Engineer: The target is a nucleotidyltransferase-like protein from Nocardiaceae: MIPAFDDATGYIPPGRYSCTLQEVQDRLVLADEFTTSYTRNPLFAGLLTYVAHWQDTSDKLQSPSPLLRSFWIAGSFASSKVDPGDIDITPVIDGKLADEAHGKPGSKMIRKLTQHRDGIKQRYGLEVFPLRWYPVVQPHRADASLDGDQQAYLSDRGRLDDWWERCRIDGSDLPSIEGCDSRRGYLEVRL

The starting binder is a nanobody, numbered sequentially along its chain: EVQLVESGGGLVQPGGSLTLSCAASGFTVSDYVMAWYRQAPGKKRELVAYIVGKSLILYMDSVKGRFTISRDNAKNSVYLQMNSLRAEDTAVYYCAKVLVQIHEGSGDNAYYWGQGTLVTVSS

Here is the predicted structure of the unmutated complex.
Amino acid sequence: MIPAFDDATGYIPPGRYSCTLQEVQDRLVLADEFTTSYTRNPLFAGLLTYVAHWQDTSDKLQSPSPLLRSFWIAGSFASSKVDPGDIDITPVIDGKLADEAHGKPGSKMIRKLTQHRDGIKQRYGLEVFPLRWYPVVQPHRADASLDGDQQAYLSDRGRLDDWWERCRIDGSDLPSIEGCDSRRGYLEVRL
Amino acid sequence: EVQLVESGGGLVQPGGSLTLSCAASGFTVSDYVMAWYRQAPGKKRELVAYIVGKSLILYMDSVKGRFTISRDNAKNSVYLQMNSLRAEDTAVYYCAKVLVQIHEGSGDNAYYWGQGTLVTVSS
């Protein structure tokens, strides 16, 4: 469930909040406070197209389960800003399935959906910061034997969680030490 | 040239059913977000449903369980099956092709619209 925006800041509280794509539509696109928005409907349509292209890619590759597990929505789209300029997202991708798809017909689309940031922004209105998911059975154990992919997954998950809870100080575009505090939350959209 | 032609509107009693059709030309419907919108007298145009890709479908709350959006790729057409109609469903219904790129200089017209088809639900 998507929490309410803070009246003073326009942000949701710090944290990661689980929701559905229907909840995103109802709360962040169709809600009364956004009826004047020029950007939220087109941006949401771009997001739907992006998800559909992941589904098509999984089907084309005959993947045993979806390549796109979930995605996170952060930034001004997850706030009370009437006209955000894009949607900041982290697609959570099954890393093993993506590895197994390497070299197969249609696998180049995985890179097009994760690494061609300018193309993704142009086509979908998204700023993409991908997370490749690899299962780690006991992530809390200091003595766990982790391969490089598992270590990268845990590290990247931590970095993106920290980054998505930040906001710019006094409208500045530059990162700063004062901007390191957790000041807003973000969404995890279940598919 | 992109064209969207809606049909199937008419007068129906409460509880009745209608099927709206949207014939598309100039593009392939399966490549885009397709939507139905409606505009009641004196109200703003509002989203009814989206259909995207293979099976991604979303509805506004007031029509969930009553309306079904679908697509026929061979006929390049989109449909809206409307069941259990209510007086509040009275509106002009529009088919839309939704543009994905909001900063292309055409952001004021993010959609291509059909001419609309009138649905009247009269008790």

Where do they meet?

Analyst: Mostly on target helices. The binder's CDR2 loop sets Y50, V52, L56 and L58 against a hydrophobic patch formed by target L21, F44, L48 and V51. Binder Y50 also hydrogen-bonds to target N41, and binder K54 makes a salt bridge with target D59. CDR3 reaches target P42, A45 and R123. All structures and outcomes here are computed predictions, untested by experiment.

Engineer: What does Q101->G in CDR3 do?

Analyst: It is predicted to be advantageous and becomes the running best. The glutamine has no stable contact, while the glycine grazes target P42, Y124 and G125. Binder L58 also gains packing against target L21. Removing an unused side chain may let the loop settle closer.

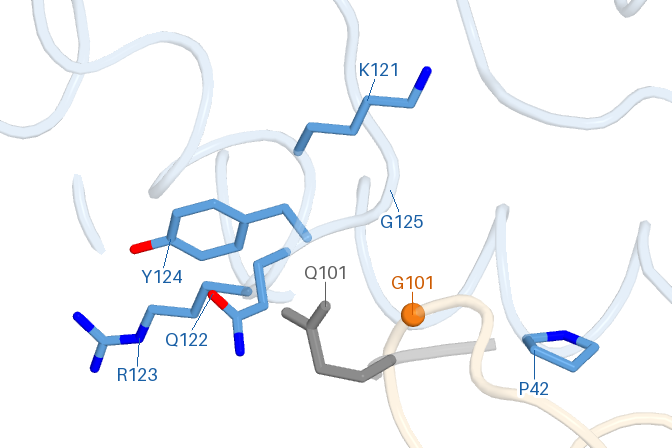
Q101->G near target P42, Y124 and G125, with the old side chain gray, the new residue orange and target residues blue. The close-ups each come from a single predicted structure, whose polar contacts are dashed; only those that persist from model to model count as bonds in the text.

Engineer: And V33->I + L58->Y, in CDR1 and CDR2?

Analyst: The pair is predicted to be severely damaging. In the running best, binder V33 rests on target A45, and binder L58 on target L21, F44 and L48. The variant cannot be placed reliably. Both side chains grow, so crowding is plausible, but neither can be blamed alone.

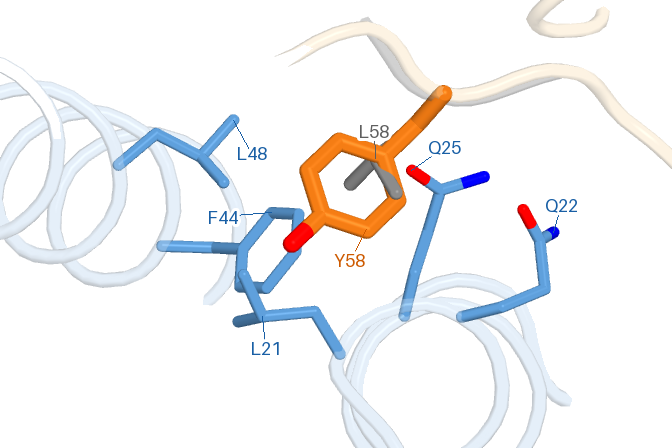
L58->Y overlaid on the earlier design's pose, beside target L21, F44 and L48.

Engineer: What about L58->I by itself?

Analyst: That is predicted to be damaging, and no dependable pose emerges. Isoleucine is as large and oily as leucine but branches nearer the backbone. I infer that the patch at target L21, F44 and L48 selects for shape as well as hydrophobicity.

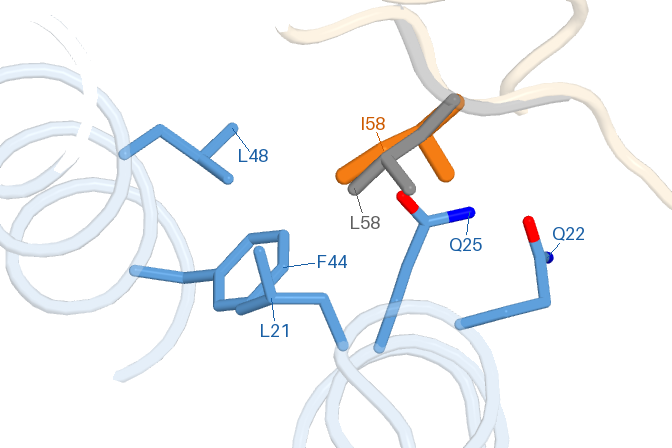
L58->I overlaid on the earlier design's pose, among target L21, Q22, Q25, F44 and L48.

Engineer: How does G107->S in CDR3 fare?

Analyst: It is predicted to be tolerated, with no real change, so glycine stays. The glycine only brushes target Y38 and the serine has no lasting contact, which suggests that this touch contributes little.

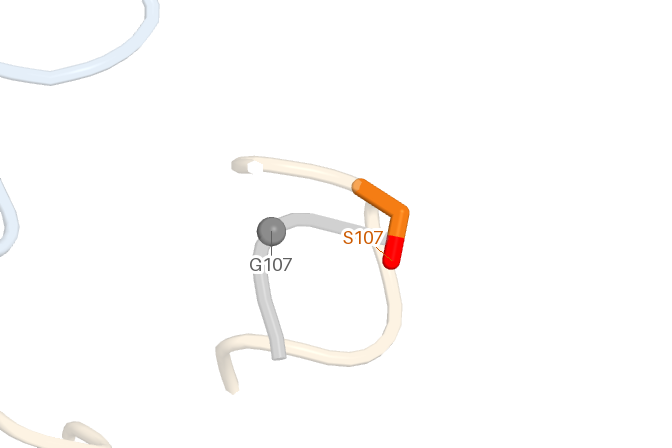
G107->S with the old binder overlaid on the new pose and no target residue close enough to draw.

Engineer: What happens with L58->H?

Analyst: Heavy damage is predicted. The variant has no trustworthy pose to inspect, but a polar ring is probably a poor substitute for leucine against the nonpolar side chains of target L21, F44 and L48.

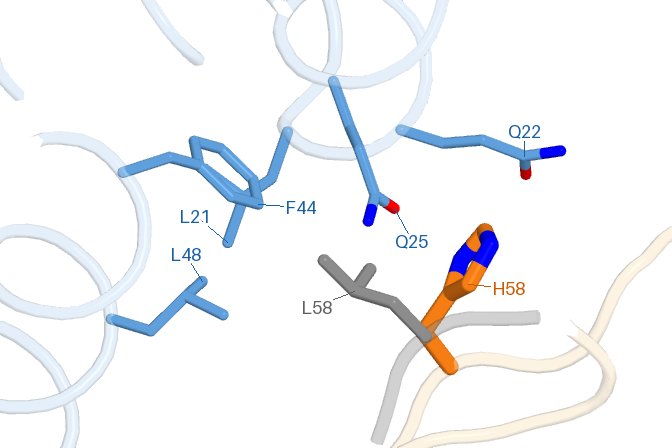
L58->H with target L21, Q22, Q25, F44 and L48.

Engineer: And V33->F + Y50->V + Y111->N, one mutation in each CDR?

Analyst: Together they are predicted to be damaging. In the running best, both binder tyrosines hydrogen-bond to target N41, and binder Y50 also lies against target F44 and L48. Valine's side chain cannot make that bond, asparagine has less reach, and phenylalanine may crowd target A45. With the variant's placement uncertain, these remain possibilities.

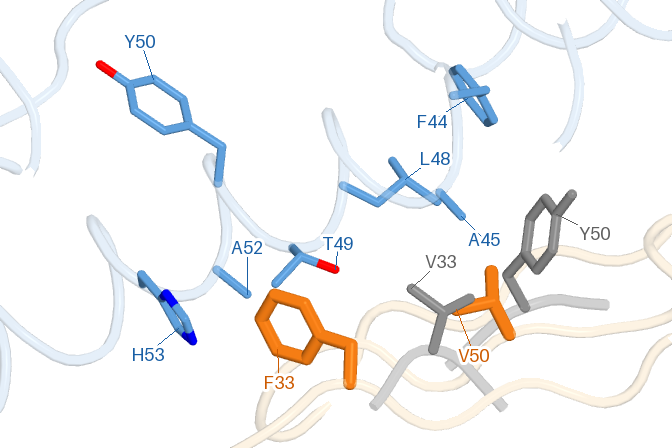
Binder V33->F + Y50->V near target F44, A45, L48 and T49.

Engineer: What of Y59->E in CDR2 with two CDR3 mutations, making Y59->E + L99->V + G107->F?

Analyst: This variant is predicted to be damaging. Before the mutations, binder Y59 has a backbone hydrogen bond with target Q22, while binder L99 and G107 only skim the surface. Afterward there is no reliable pose, and the contacts do not reveal which mutation is responsible.

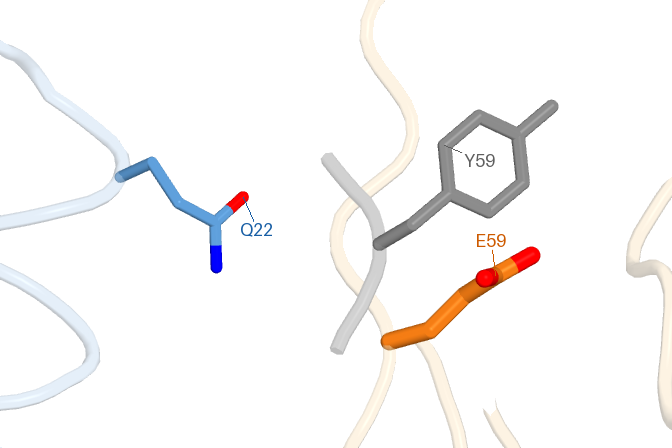
Y59->E beside target Q22.

Engineer: What does V100->L in CDR3 give?

Analyst: The prediction is a damaging change. Valine sits against target A45, whereas leucine meets target T49. Binder Y50 and Y111 both lose their hydrogen bonds to target N41, and binder I102 leaves target T39. One extra carbon appears enough to shift the surrounding interface.

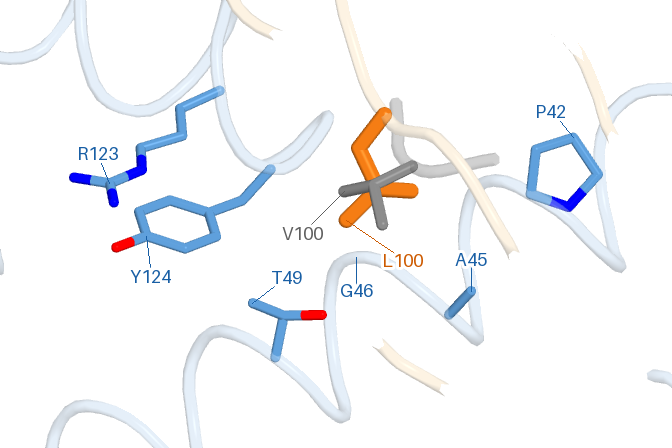
V100->L with target P42, A45, G46 and T49.

Engineer: How about S55->R + D108->T, in CDR2 and CDR3?

Analyst: They are predicted to be strongly advantageous, and both enter the running best. Serine hardly reaches target Q55, but the long, positive arginine forms a salt bridge with target D59. Binder position 108 has no steady contact either way. The bridge is the likelier explanation, though this variant does not separate the two mutations.

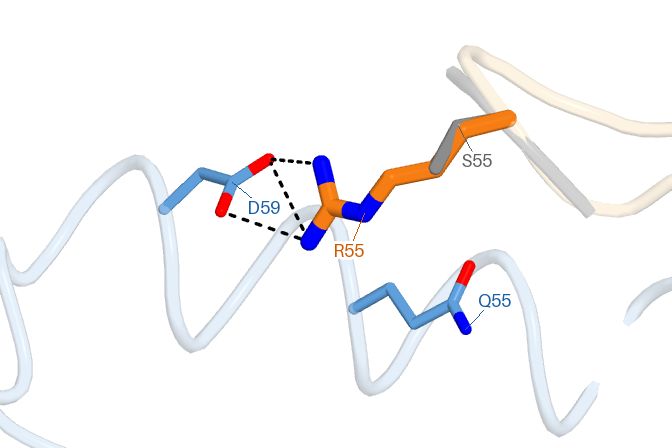
S55->R with target Q55 and D59.

Engineer: And R55->S + I102->P + S106->L?

Analyst: That combination is predicted to be severely damaging. The arginine's bridge to target D59 disappears, and in CDR3, proline loses the isoleucine's packing against target T39 and L43. Binder V33 also leaves target A45, and binder Y50 loses its bond to target N41. The new binder L106 gains contact with target P42, apparently too little to compensate.

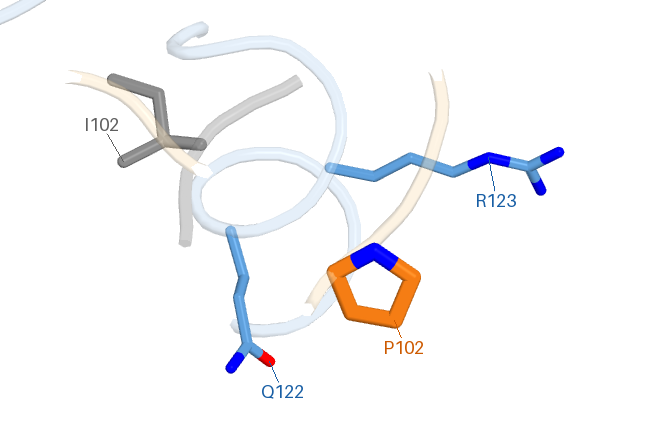
I102->P near target Q122 and R123, with the old binder overlaid on the new pose.

Engineer: What about Y50->A + R55->E + I102->V?

Analyst: It is predicted to be highly damaging, and the binder finds no convincing placement. Alanine removes the ring that covers target Q25, F44 and L48, glutamate would bring a negative charge toward target D59, and valine shortens a CDR3 side chain used in packing. Any of these could contribute.

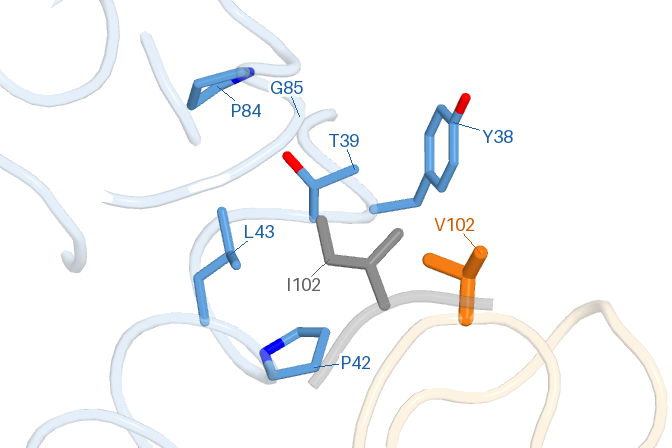
I102->V overlaid on the earlier design's pose, near target Y38, T39, P42 and L43.

Engineer: What does L99->P do in CDR3?

Analyst: It is predicted to be highly advantageous and joins the running best. Leucine only grazes target P42 and A45, while proline packs against P42. Proline also restricts the backbone, so it may hold the loop in a shape that suits this surface.

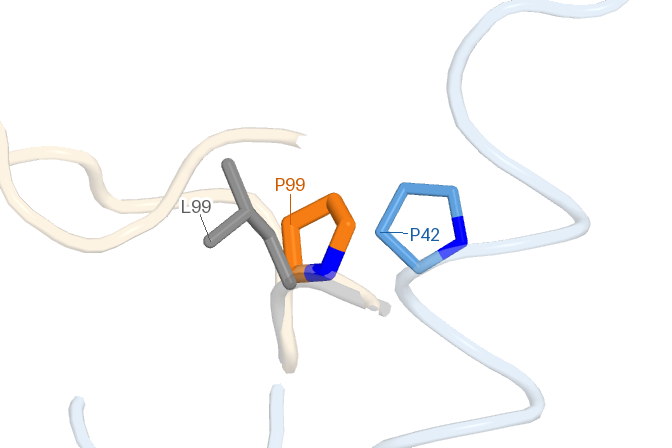
L99->P beside target P42.

Engineer: And the reversal T108->D?

Analyst: It is predicted to be tolerated, essentially neutral, and the running best keeps threonine. Neither residue makes a persistent contact. This supports the inference that binder R55 supplies the gain when the two positions change together.

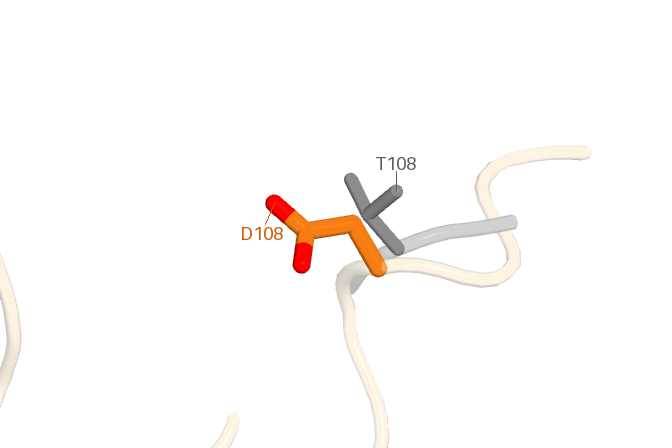
T108->D, with no target residue near enough to draw.

Engineer: How does L56->I + I57->R + H103->F fare?

Analyst: The set is predicted to be advantageous, and all three mutations carry forward. In CDR2, I56 keeps the leucine's contacts with target L48 and V51 and adds A52, while position 57 has no stable contact before or after. In CDR3, residue 103 trades target Q122 for P42.

Elsewhere, binder framework residue Y37 gains a hydrogen bond to target N41, and binder R55 leans on target Q55. Binder I102 moves from target T39 and L43 to K121, and binder L58 loses target Q25. Better hydrophobic fit may explain the gain, but no single mutation can take the credit.

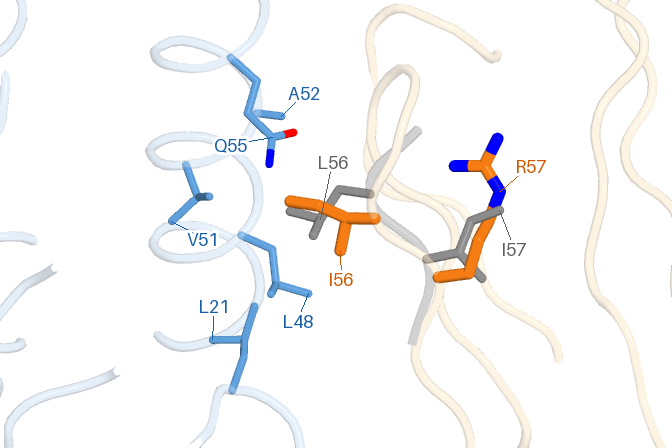
L56->I + I57->R with target L48, V51, A52 and Q55.

Engineer: And I56->L + L58->W + Y59->L, all in CDR2?

Analyst: These are predicted to be damaging. Binder position 56 keeps the same partners. Tryptophan, however, leaves target L21, F44 and L48, instead hydrogen-bonding to Q22 and resting on Q25 and L30. Binder position 59 loses its backbone hydrogen bonds with target Q22 and Q25. Binder Y50 gains a bond to target Q25, but it and binder Y37 lose theirs to target N41, and binder L47 leaves target L30. The bulky ring may displace the loop, although its effect is not isolated.

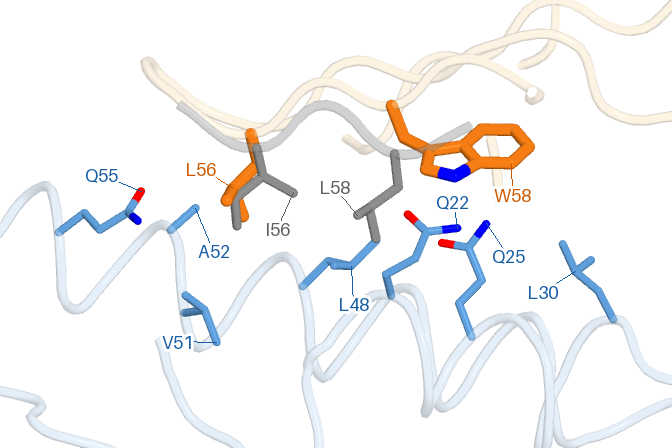
L58->W + I56->L with target Q22, Q25, L30, L48 and V51.

Engineer: Which design is best overall?

Analyst: The one carrying S55->R + L56->I + I57->R + L99->P + Q101->G + H103->F + D108->T. It is predicted to be far better than the start, with a confidently modelled interface. Its sequence is: EVQLVESGGGLVQPGGSLTLSCAASGFTVSDYVMAWYRQAPGKKRELVAYIVGKRIRLYMDSVKGRFTISRDNAKNSVYLQMNSLRAEDTAVYYCAKVPVGIFEGSGTNAYYWGQGTLVTVSS

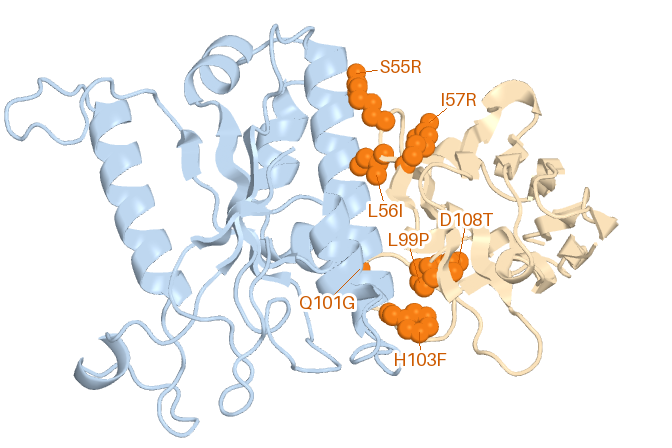
The whole final complex, with the target pale blue, the binder pale orange and side chains that differ from the start as orange spheres.

Engineer: So what does this target want from a binder?

Analyst: The predictions favor close hydrophobic cover of target L21, F44, L48 and V51 by binder Y50, V52, I56 and L58. Leucine looks especially important at 58, where every variant that replaces it does worse. Around that core, they favor positive side chains at binder 54 and 55 facing target D59, and tyrosines at binder 37, 50 and 111 hydrogen-bonding to target N41.

In CDR3, they favor compact P99, V100 and G101 against target P42 and A45, followed by hydrophobic I102 and F103. Serine at binder 107 or aspartate at 108 makes little difference. They argue against rings or a branch nearer the backbone at binder 58, and against lengthening 100 to leucine. On the weaker evidence of combined mutations, they also discourage shrinking binder Y50, giving up the positive charge at 55, or putting proline at 102.